# Side-chain substitutions in a minibinder against THO complex subunit 3

Target, THO complex subunit 3 from Chlamydomonadales: MADYGRGGGPSDRDRGGPSTVVVDSRSPVFEAYGLRDLNGHRKKVNAVAWNCDGRRLASGSADRTIRVWTPEPHCNVTKTERSDAEYASHSDAVSCIEWRPDHPDVMASCSNSKSDTNIRFHDARTNKQTAAVALSNEKNQCLSWSLDGFMLVVTTSADELVFIDTRKMRKQRQWSMTGHMKMSEVRWGPTPSMLTLALDDGSLRISPLNKLDAPIWRLASHASHTTCLAYSKDFKLLASGGSDALVSLWDMEEVICLRTFCRPDQSVRAMSFSADGAWLAYVSEDGYGTIDVVSTGTGELAATLNLKSYCECVAWSPAAQVLAFGGDDTKEGYGAVSLWAPPKSAAS

Starting binder, 85 residues: MEWVKKLLDRHLAKRERMRAAGEDTASLDLRIRNAFEFHPAELELLVEANGGDEDQPEVAENRAFYDEKKPIVDRVMAEHAAANS

The two are predicted to dock like this:
């Protein structure tokens, strides 16, 4: 165990870099993986998101900026990486970023704050905000693009769904669930008509857009609040995380629960599937968190990333087996964007 | 749209295999109904995406899929109701 009985001097881990993550690799797949940081944010990183082709990574921070990176997908990079772009468009902490799934250059962002209620759109080619859509005076919490990119759905702190027509860049529709059920997350499904909602009653509800109050499927995933959800890239798998500290994995063809992961001790905050759907990364919400990486096929733990600071967000690349995550810097209040990635092969 | 079509077709094919084997299809029948119920919303959105033009090839193709499958799904649900009443 650690030698915390002595105050004072830094350990080699504390001096080794901006991240103090301790990795416990259980699978040969991740044996050679290493960590690398992308530095620049001055405060906590709240969101990381890869664009659809995996060439760009966006990070959103409490420093009210969005940074866009073009990271090498390897841990053994010798050059200093700087962000390609910095957007200072938000007037409060950036809390959510989602790239348009059919367009490598376009992303949407929001701030979970009543002082910044615009949904903002950016184009990485021009390094400029391209649009802002003013919504209600409520906090905007979660964003999801329809797969065709024509609609963006937003959840608000008033337990509403707000739909934005992205071709017209204006609010199209607003909807509230009967009974004012709290919605922690929304995701578009594989078709434009399908929405999936993570609800306070411990369920995931999957509804057609024309009958949002009448879900086709209600998955009883958790004994308490369902806090997050994620689809695999091919939409064959659905993961849900709950405040009951469980992660449930669902087969979406048969609509059955395949397995439950019970390693978290606290609420599950975020999850992401690897590009091929073989791996699920999830992180709990509490203090010094861990990121577990599990096999979706066998359920076995493949790796644990033991963090020394809060982790707010986690995202697998859609193009490479590379995990991005972000949160606090442990020492100086700076935000860190970290990559967990394989080394570059000498032969390649 | 293609995901829903493939799911429905796989379920219908599975149902035929299960009936041939004498197996109970009650749970699968409900999944068939549920998968099919997304299609009216899909078609509505597709018409809107084409400016209301129902003659666009993509719209016509999906309407034809709906027209082909609707009587099959209706028969499945009639058989389900008769077997589980």
């Amino acid at each position: 165990m650690a030698d915390y009985g002595r105050g004072g001097g830094p350990s080699d881990r504390d001096r080794g870099g901006p991240s103090t993550v301790v990795v416990d690799s259980r699978s040969p797949v991740f044996e050679a993986y290493g960590l690398r940081d992308l530095n620049g944010h001055r405060k906590k990183v709240n969101a990381v998101a890869w664009n659809c082709d995996g060439r760009r990574l966006a990070s959103g921070s409490a420093d009210r900026t969005i940074r866009v990176w073009t990271p090498e997908p390897h841990c053994n990079v010798t050059k200093t990486e700087r962000s390609d772009a910095e957007y200072a468009s938000h007037s409060d902490a950036v809390s959510c970023i989602e790239w348009r799934p059919d367009h490598p250059d376009v992303m949407a962002s929001c701030s979970n704050s009543k002082s910044d209620t615009n949904i903002r759109f950016h184009d990485a080619r021009t390094n400029k905000q391209t649009a802002a859509v003013a919504l209600s005076n409520e906090k905007n919490q979660c964003l999801s693009w329809s797969l065709d990119g024509f609609m963006l759905v937003v959840t608000t702190s008033a337990d509403e769904l707000v739909f934005i027509d992205t071709r017209k860049m204006r609010k199209q529709r607003q909807w509230s669930m009967t009974g004012h059920m709290k919605m922690s997350e929304v995701r578009w499904g594989p078709t434009p008509s399908m929405l999936t909602l993570a609800l306070d009653d411990g369920s995931l509800r999957i509804s057609p857009l024309n009958k949002l109050d009448a879900p086709i499927w209600r998955l009883a995933s958790h004994a308490s609040h369902t806090t997050c959800l994620a689809y695999s890239k091919d939409f064959k798998l659905l993961a849900s995380g709950g405040s009951d500290a469980l992660v449930s994995l669902w087969d979406m063809e048969e609509v059955i629960c395949l397995r439950t992961f019970c390693r978290p001790d606290q609420s599950v905050r975020a999850m992401s599937f690897s590009a091929d759907g073989a791996w699920l990364a999830y992180v709990s919400e509490d203090g010094y968190g861990t990121i577990d990486v599990v096999s979706t096929g066998t359920g076995e733990l493949a790796a644990t990333l033991n963090l020394k600071s809060y982790c707010e967000c986690v995202a697998w690349s859609p193009a490479a087996q590379v995990l991005a995550f972000g949160g606090d810097d442990t020492k100086e209040g700076y935000g860190a964007v970290s990559l967990w990635a394989p080394p570059k092969s000498a032969a390649s | 749209m293609e995901w829903v079509k493939k799911l429905l077709d796989r379920h219908l094919a599975k149902r035929e295999r299960m009936r041939a084997a004498g197996e109970d299809t009650a749970s699968l029948d409900l999944r068939i109904r549920n998968a099919f119920e997304f299609h009216p919303a899909e078609l509505e959105l597709l018409v809107e995406a084409n400016g209301g033009d129902e003659d666009q090839p993509e719209v016509a193709e999906n309407r034809a899929f709906y027209d082909e499958k609707k009587p099959i799904v209706d028969r499945v649900m009639a058989e389900h109701a008769a077997a589980n009443s």

The target site combined nonpolar strand residues (Met194, Pro208, Ile216, Trp217, Val255) with loops bearing Pro190, Thr191, Ser193, Asn210, Glu253 and Glu254. The binder met it with its first two helices. All structures and binding outcomes here were computed, and none was measured. Each design was built on, and compared with, the best one so far, called the incumbent. Substitutions always refer to the binder.

## Design 1

With asparagine 34 changed to tyrosine and glutamate 37 to leucine, computed binding went down. Both original helix 2 residues had rested on target Ile216, and Asn34 also on Trp217. The variant could not be placed reliably, so whether the more hydrophobic pair fitted poorly remained unknown.

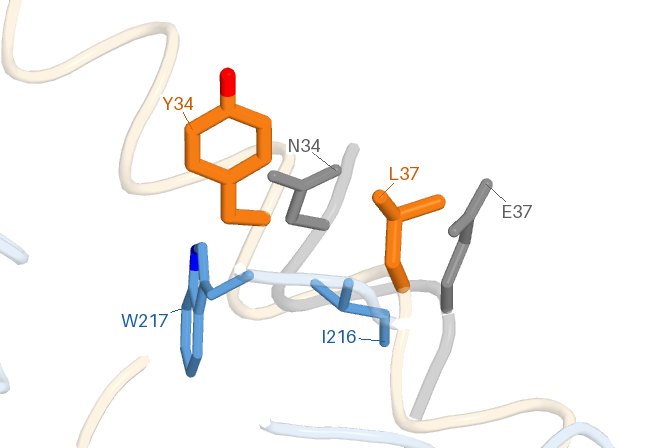
Asparagine 34 to tyrosine and glutamate 37 to leucine near target Ile216 and Trp217, with old side chains gray, new ones orange and target residues blue. Dashes in these pictures mark polar contacts in a single prediction; only those that persist from model to model count as bonds in the text.

## Design 2

Substituting leucine 7 to methionine and arginine 15 to valine improved the modelled interface, and both were kept. In helix 1, Met7 lay against target Glu253 as leucine had, while position 15 made no lasting contact. Binder Trp3 additionally reached target Thr191. Flexible methionine may have eased packing, but its contribution was not isolated.

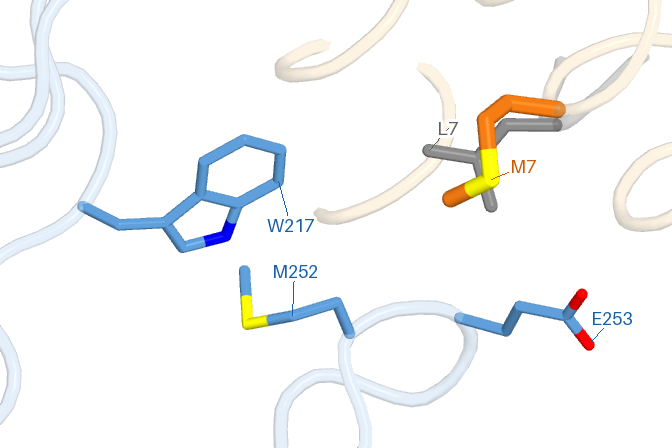
Leucine 7 to methionine beside target Trp217, Met252 and Glu253.

## Design 3

Tryptophan 3 to phenylalanine, with serine 85 to glycine, was expected to reduce affinity. The large indole had covered target Pro190, Thr191, Met194 and Trp217, whereas terminal Ser85 had no stable partner. A smaller ring might have covered less, but the new binding mode was too uncertain to tell.

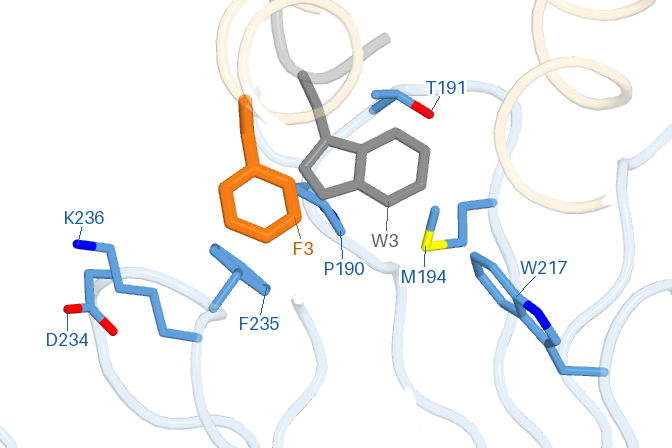
Tryptophan 3 to phenylalanine near target Pro190, Thr191, Met194 and Trp217.

## Design 4

Changing glutamate 16 to alanine and aspartate 67 to asparagine raised computed binding, giving a new incumbent. Neither position, in helices 1 and 3 respectively, engaged the target. Elsewhere, binder Met7 gained target Trp217 and Val255, and His11 gained Glu254; Glu42 stopped packing against target Thr191, and Leu45 left Pro192. Removing negative charge may have suited a site containing glutamates.

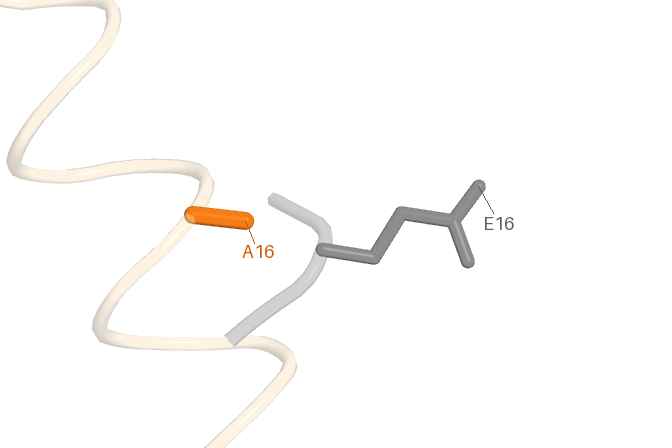
Glutamate 16 to alanine, with no target residue near enough to draw.

## Design 5

The modelled interface deteriorated when tryptophan 3 to phenylalanine was paired with glutamine 56 to asparagine. Phe3 retained the contacts that tryptophan made in this incumbent, with target Pro190 and Met252, and loop position 56 stayed off the interface. The contacts did not explain the decline.

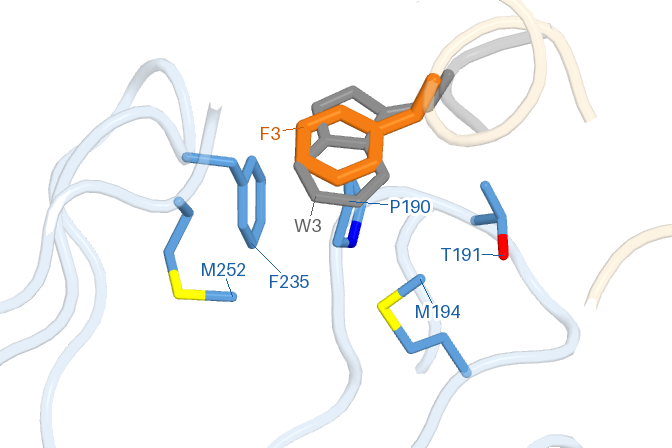
Tryptophan 3 to phenylalanine beside target Pro190, Phe235 and Met252.

## Design 6

Tryptophan 3 to phenylalanine, glutamate 37 to tyrosine and glutamine 56 to asparagine together lowered computed binding sharply. Glu37 had only grazed target Ile216, and no dependable complex emerged after the change. Tyr37 was the sole difference from design 5, suggesting that a bulky aromatic was poorly accommodated at this edge.

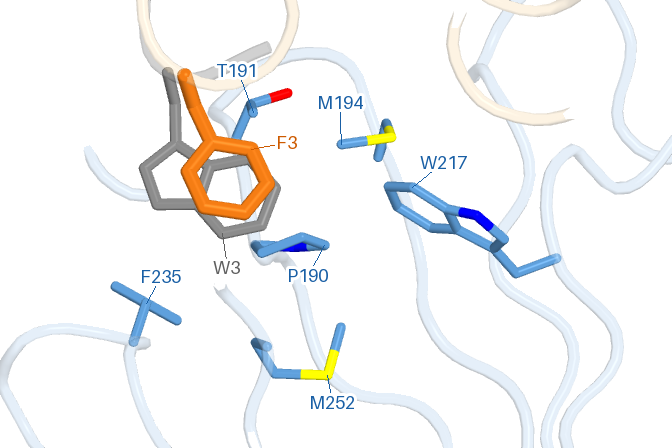
Tryptophan 3 to phenylalanine near target Pro190, Trp217 and Met252.

## Design 7

A design combining glutamate 37 to serine, alanine 41 to glutamine and glutamate 42 to arginine was expected to reduce affinity greatly. Ala41 had nestled against target Pro208 and Lys211, with a backbone hydrogen bond to Asn210. Glu42 had hydrogen-bonded to target Thr191 and Ser193. Crowding at 41 or loss of the carboxylate at 42 was plausible, although the variant's position was unresolved.

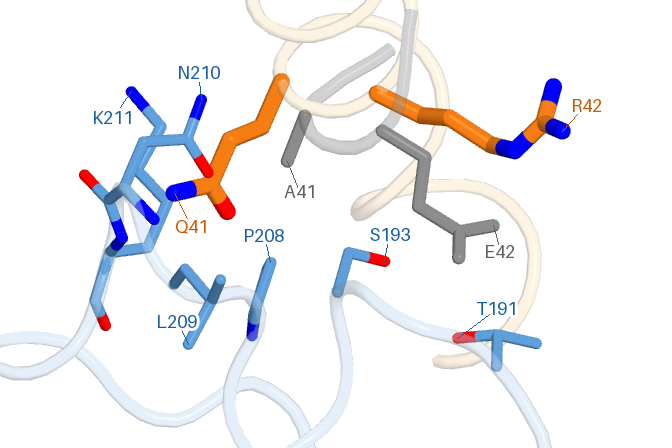
Alanine 41 to glutamine and glutamate 42 to arginine, overlaid on the incumbent's pose near target Thr191, Ser193, Pro208 and Asn210.

## Design 8

After lysine 14 to isoleucine, phenylalanine 38 to tryptophan and glutamate 42 to arginine, the modelled interface deteriorated severely. Lys14 had formed a salt bridge with target Glu254, and Phe38 had sat among target Met194, Ser207, Pro208, Ile216 and Trp217. The design removed that charge pair, enlarged a closely packed ring and reversed the charge at 42. It yielded no trustworthy arrangement, and the effects were inseparable.

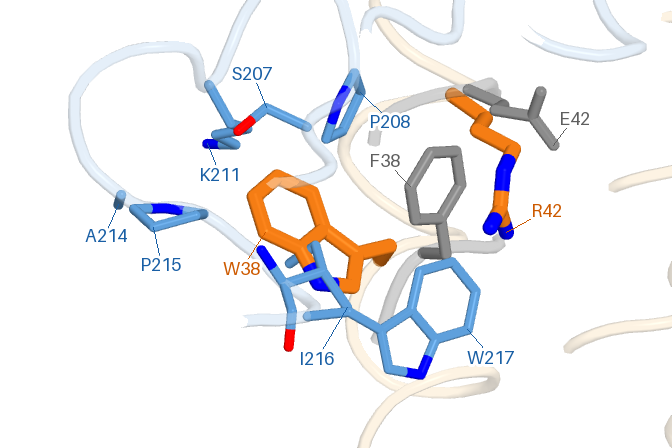
Phenylalanine 38 to tryptophan and glutamate 42 to arginine, overlaid on the incumbent's pose near target Pro208, Ile216 and Trp217.

## Design 9

Combining tryptophan 3 to phenylalanine, isoleucine 32 to threonine and glutamine 56 to aspartate sent computed binding far down. Phe3 kept target Pro190 but lost Met252. Binder Ala41 lost target Lys211, while Glu42 regained packing against Thr191. Positions 32 and 56 had no persistent target contact, so polar Thr32 might have weakened the binder's own helix packing, or Asp56 added unfavorable charge.

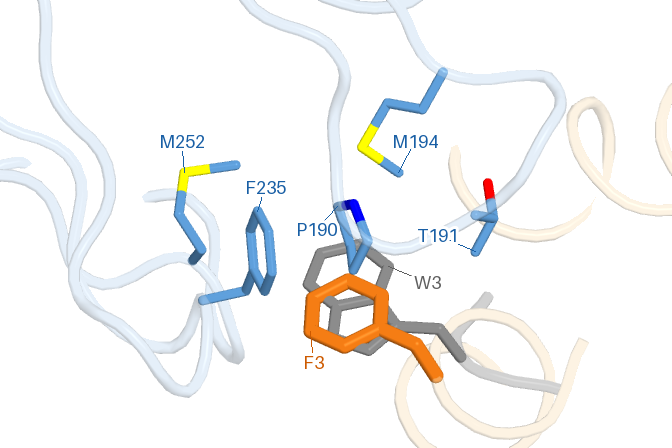
Tryptophan 3 to phenylalanine near target Pro190, Met194 and Met252.

## Design 10

Glycine 52 to tyrosine and serine 85 to glycine were expected to reduce affinity substantially. Neither loop residue had engaged the target, yet the variant lacked a credible docking position. Glycine permits backbone angles that are difficult for tyrosine, so the loop at 52 may have been strained.

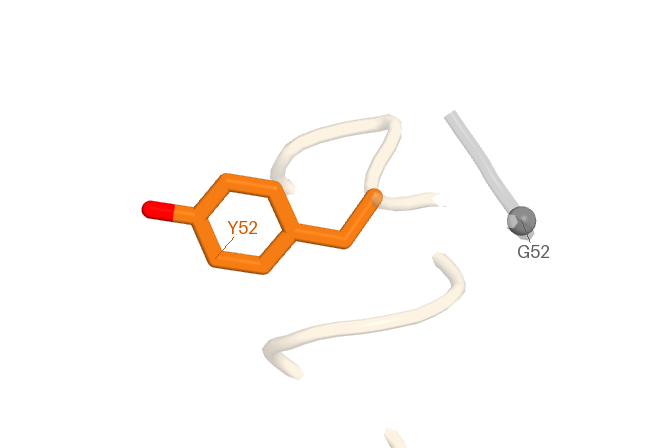
Glycine 52 to tyrosine, overlaid on the incumbent's pose, with no target residue close enough to show.

## Design 11

With lysine 14 to valine and glutamate 42 to methionine, computed binding fell steeply. These nonpolar side chains could reproduce neither the salt bridge to target Glu254 nor the carboxylate's hydrogen bonds to Thr191 and Ser193. Either loss might have mattered, but the new contacts could not be established.

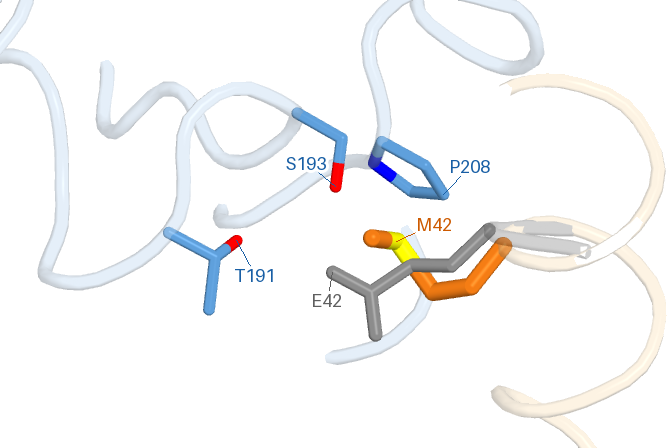
Glutamate 42 to methionine, overlaid on the incumbent's pose beside target Thr191, Ser193 and Pro208.

## Design 12

Leucine 30 to glutamate, phenylalanine 38 to glutamine and asparagine 84 to arginine made the modelled interface much poorer. Of the three, only Phe38 had held onto the target, and a polar amide seemed ill suited to its place against target Met194, Ile216 and Trp217. This remained an inference, since the predicted placement was unreliable and the other substitutions could have contributed.

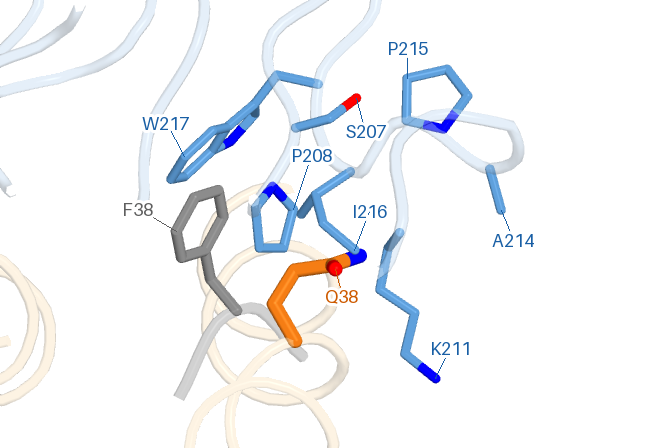
Phenylalanine 38 to glutamine, overlaid on the incumbent's pose near target Pro208, Ile216 and Trp217.

## Design 13

Tryptophan 3 to phenylalanine, proline 40 to glutamine and glutamine 56 to asparagine increased computed binding, and all were carried forward. Phe3 added target Phe235 to Pro190 and Met252. Binder Arg10 gained a salt bridge with target Glu253, Glu42 packed against Thr191, and Leu45 left Ser193.

Only Gln40 distinguished this design from design 5, so it accounted for the reversal in this background despite making no stable target contact. Replacing proline restored a backbone hydrogen-bond donor and may have let helix 2 settle differently.

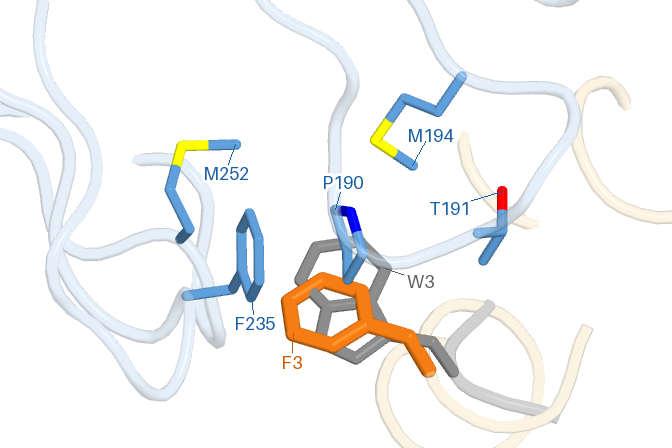
Tryptophan 3 to phenylalanine beside target Pro190, Phe235 and Met252.

## Design 14

On substituting methionine 7 to valine, histidine 11 to arginine and glutamate 44 to glutamine, the modelled interface deteriorated markedly. Val7 still met target Trp217 and Val255. Arg11 only brushed target Trp217, Glu254 and Val255, whereas histidine had packed against Glu254. Position 44 remained marginal at target Asn210.

Binder Phe3 gained target Met194 and Trp217, and Leu45 gained Leu209, but Arg31 lost its packing on Val255 and Ile256, and Asn34 lost Ile216. Changes in helix 1 may thus have unsettled helix 2.

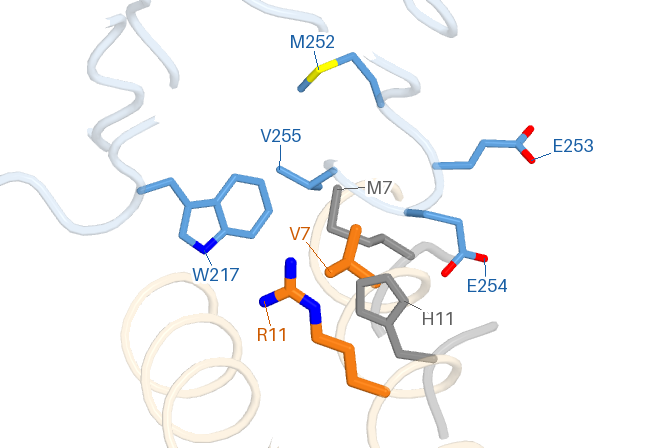
Methionine 7 to valine and histidine 11 to arginine near target Trp217, Glu254 and Val255.

## What the target favored

Design 13 was the best overall, with a confidently modelled interface and computed binding far above that of the start.

Final binder: MEFVKKMLDRHLAKVARMRAAGEDTASLDLRIRNAFEFHQAELELLVEANGGDEDNPEVAENRAFYNEKKPIVDRVMAEHAAANS

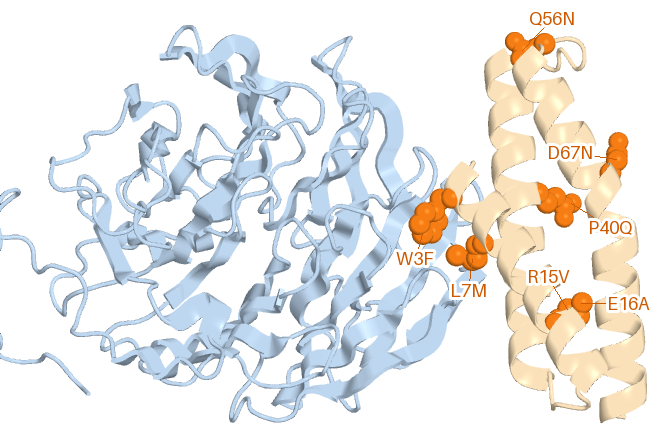
The final complex, with the target pale blue, the binder pale orange and side chains that differ from the start as orange spheres.

The predictions favored a nonpolar center: binder Phe38 against target Met194, Pro208, Ile216 and Trp217, flanked by Asn34, with Met7 on target Trp217 and Val255. An aromatic at binder position 3 covered target Pro190 and Met252, though phenylalanine prevailed only alongside Gln40.

Around this center, the favored design set basic Arg10 against target Glu253, and Lys14, Arg31 and His11 against Glu254. It kept small Ala41 by target Pro208, Leu45 on Asn210, and the Glu42 carboxylate on Thr191 and Ser193. Away from the interface, it had less negative charge and no proline at 40.

The predictions argued against tyrosine at 37 and, less directly because those substitutions came in combinations, against replacing Phe38, Glu42 or Gly52, enlarging Ala41, making position 14 nonpolar, or pairing Val7 with Arg11.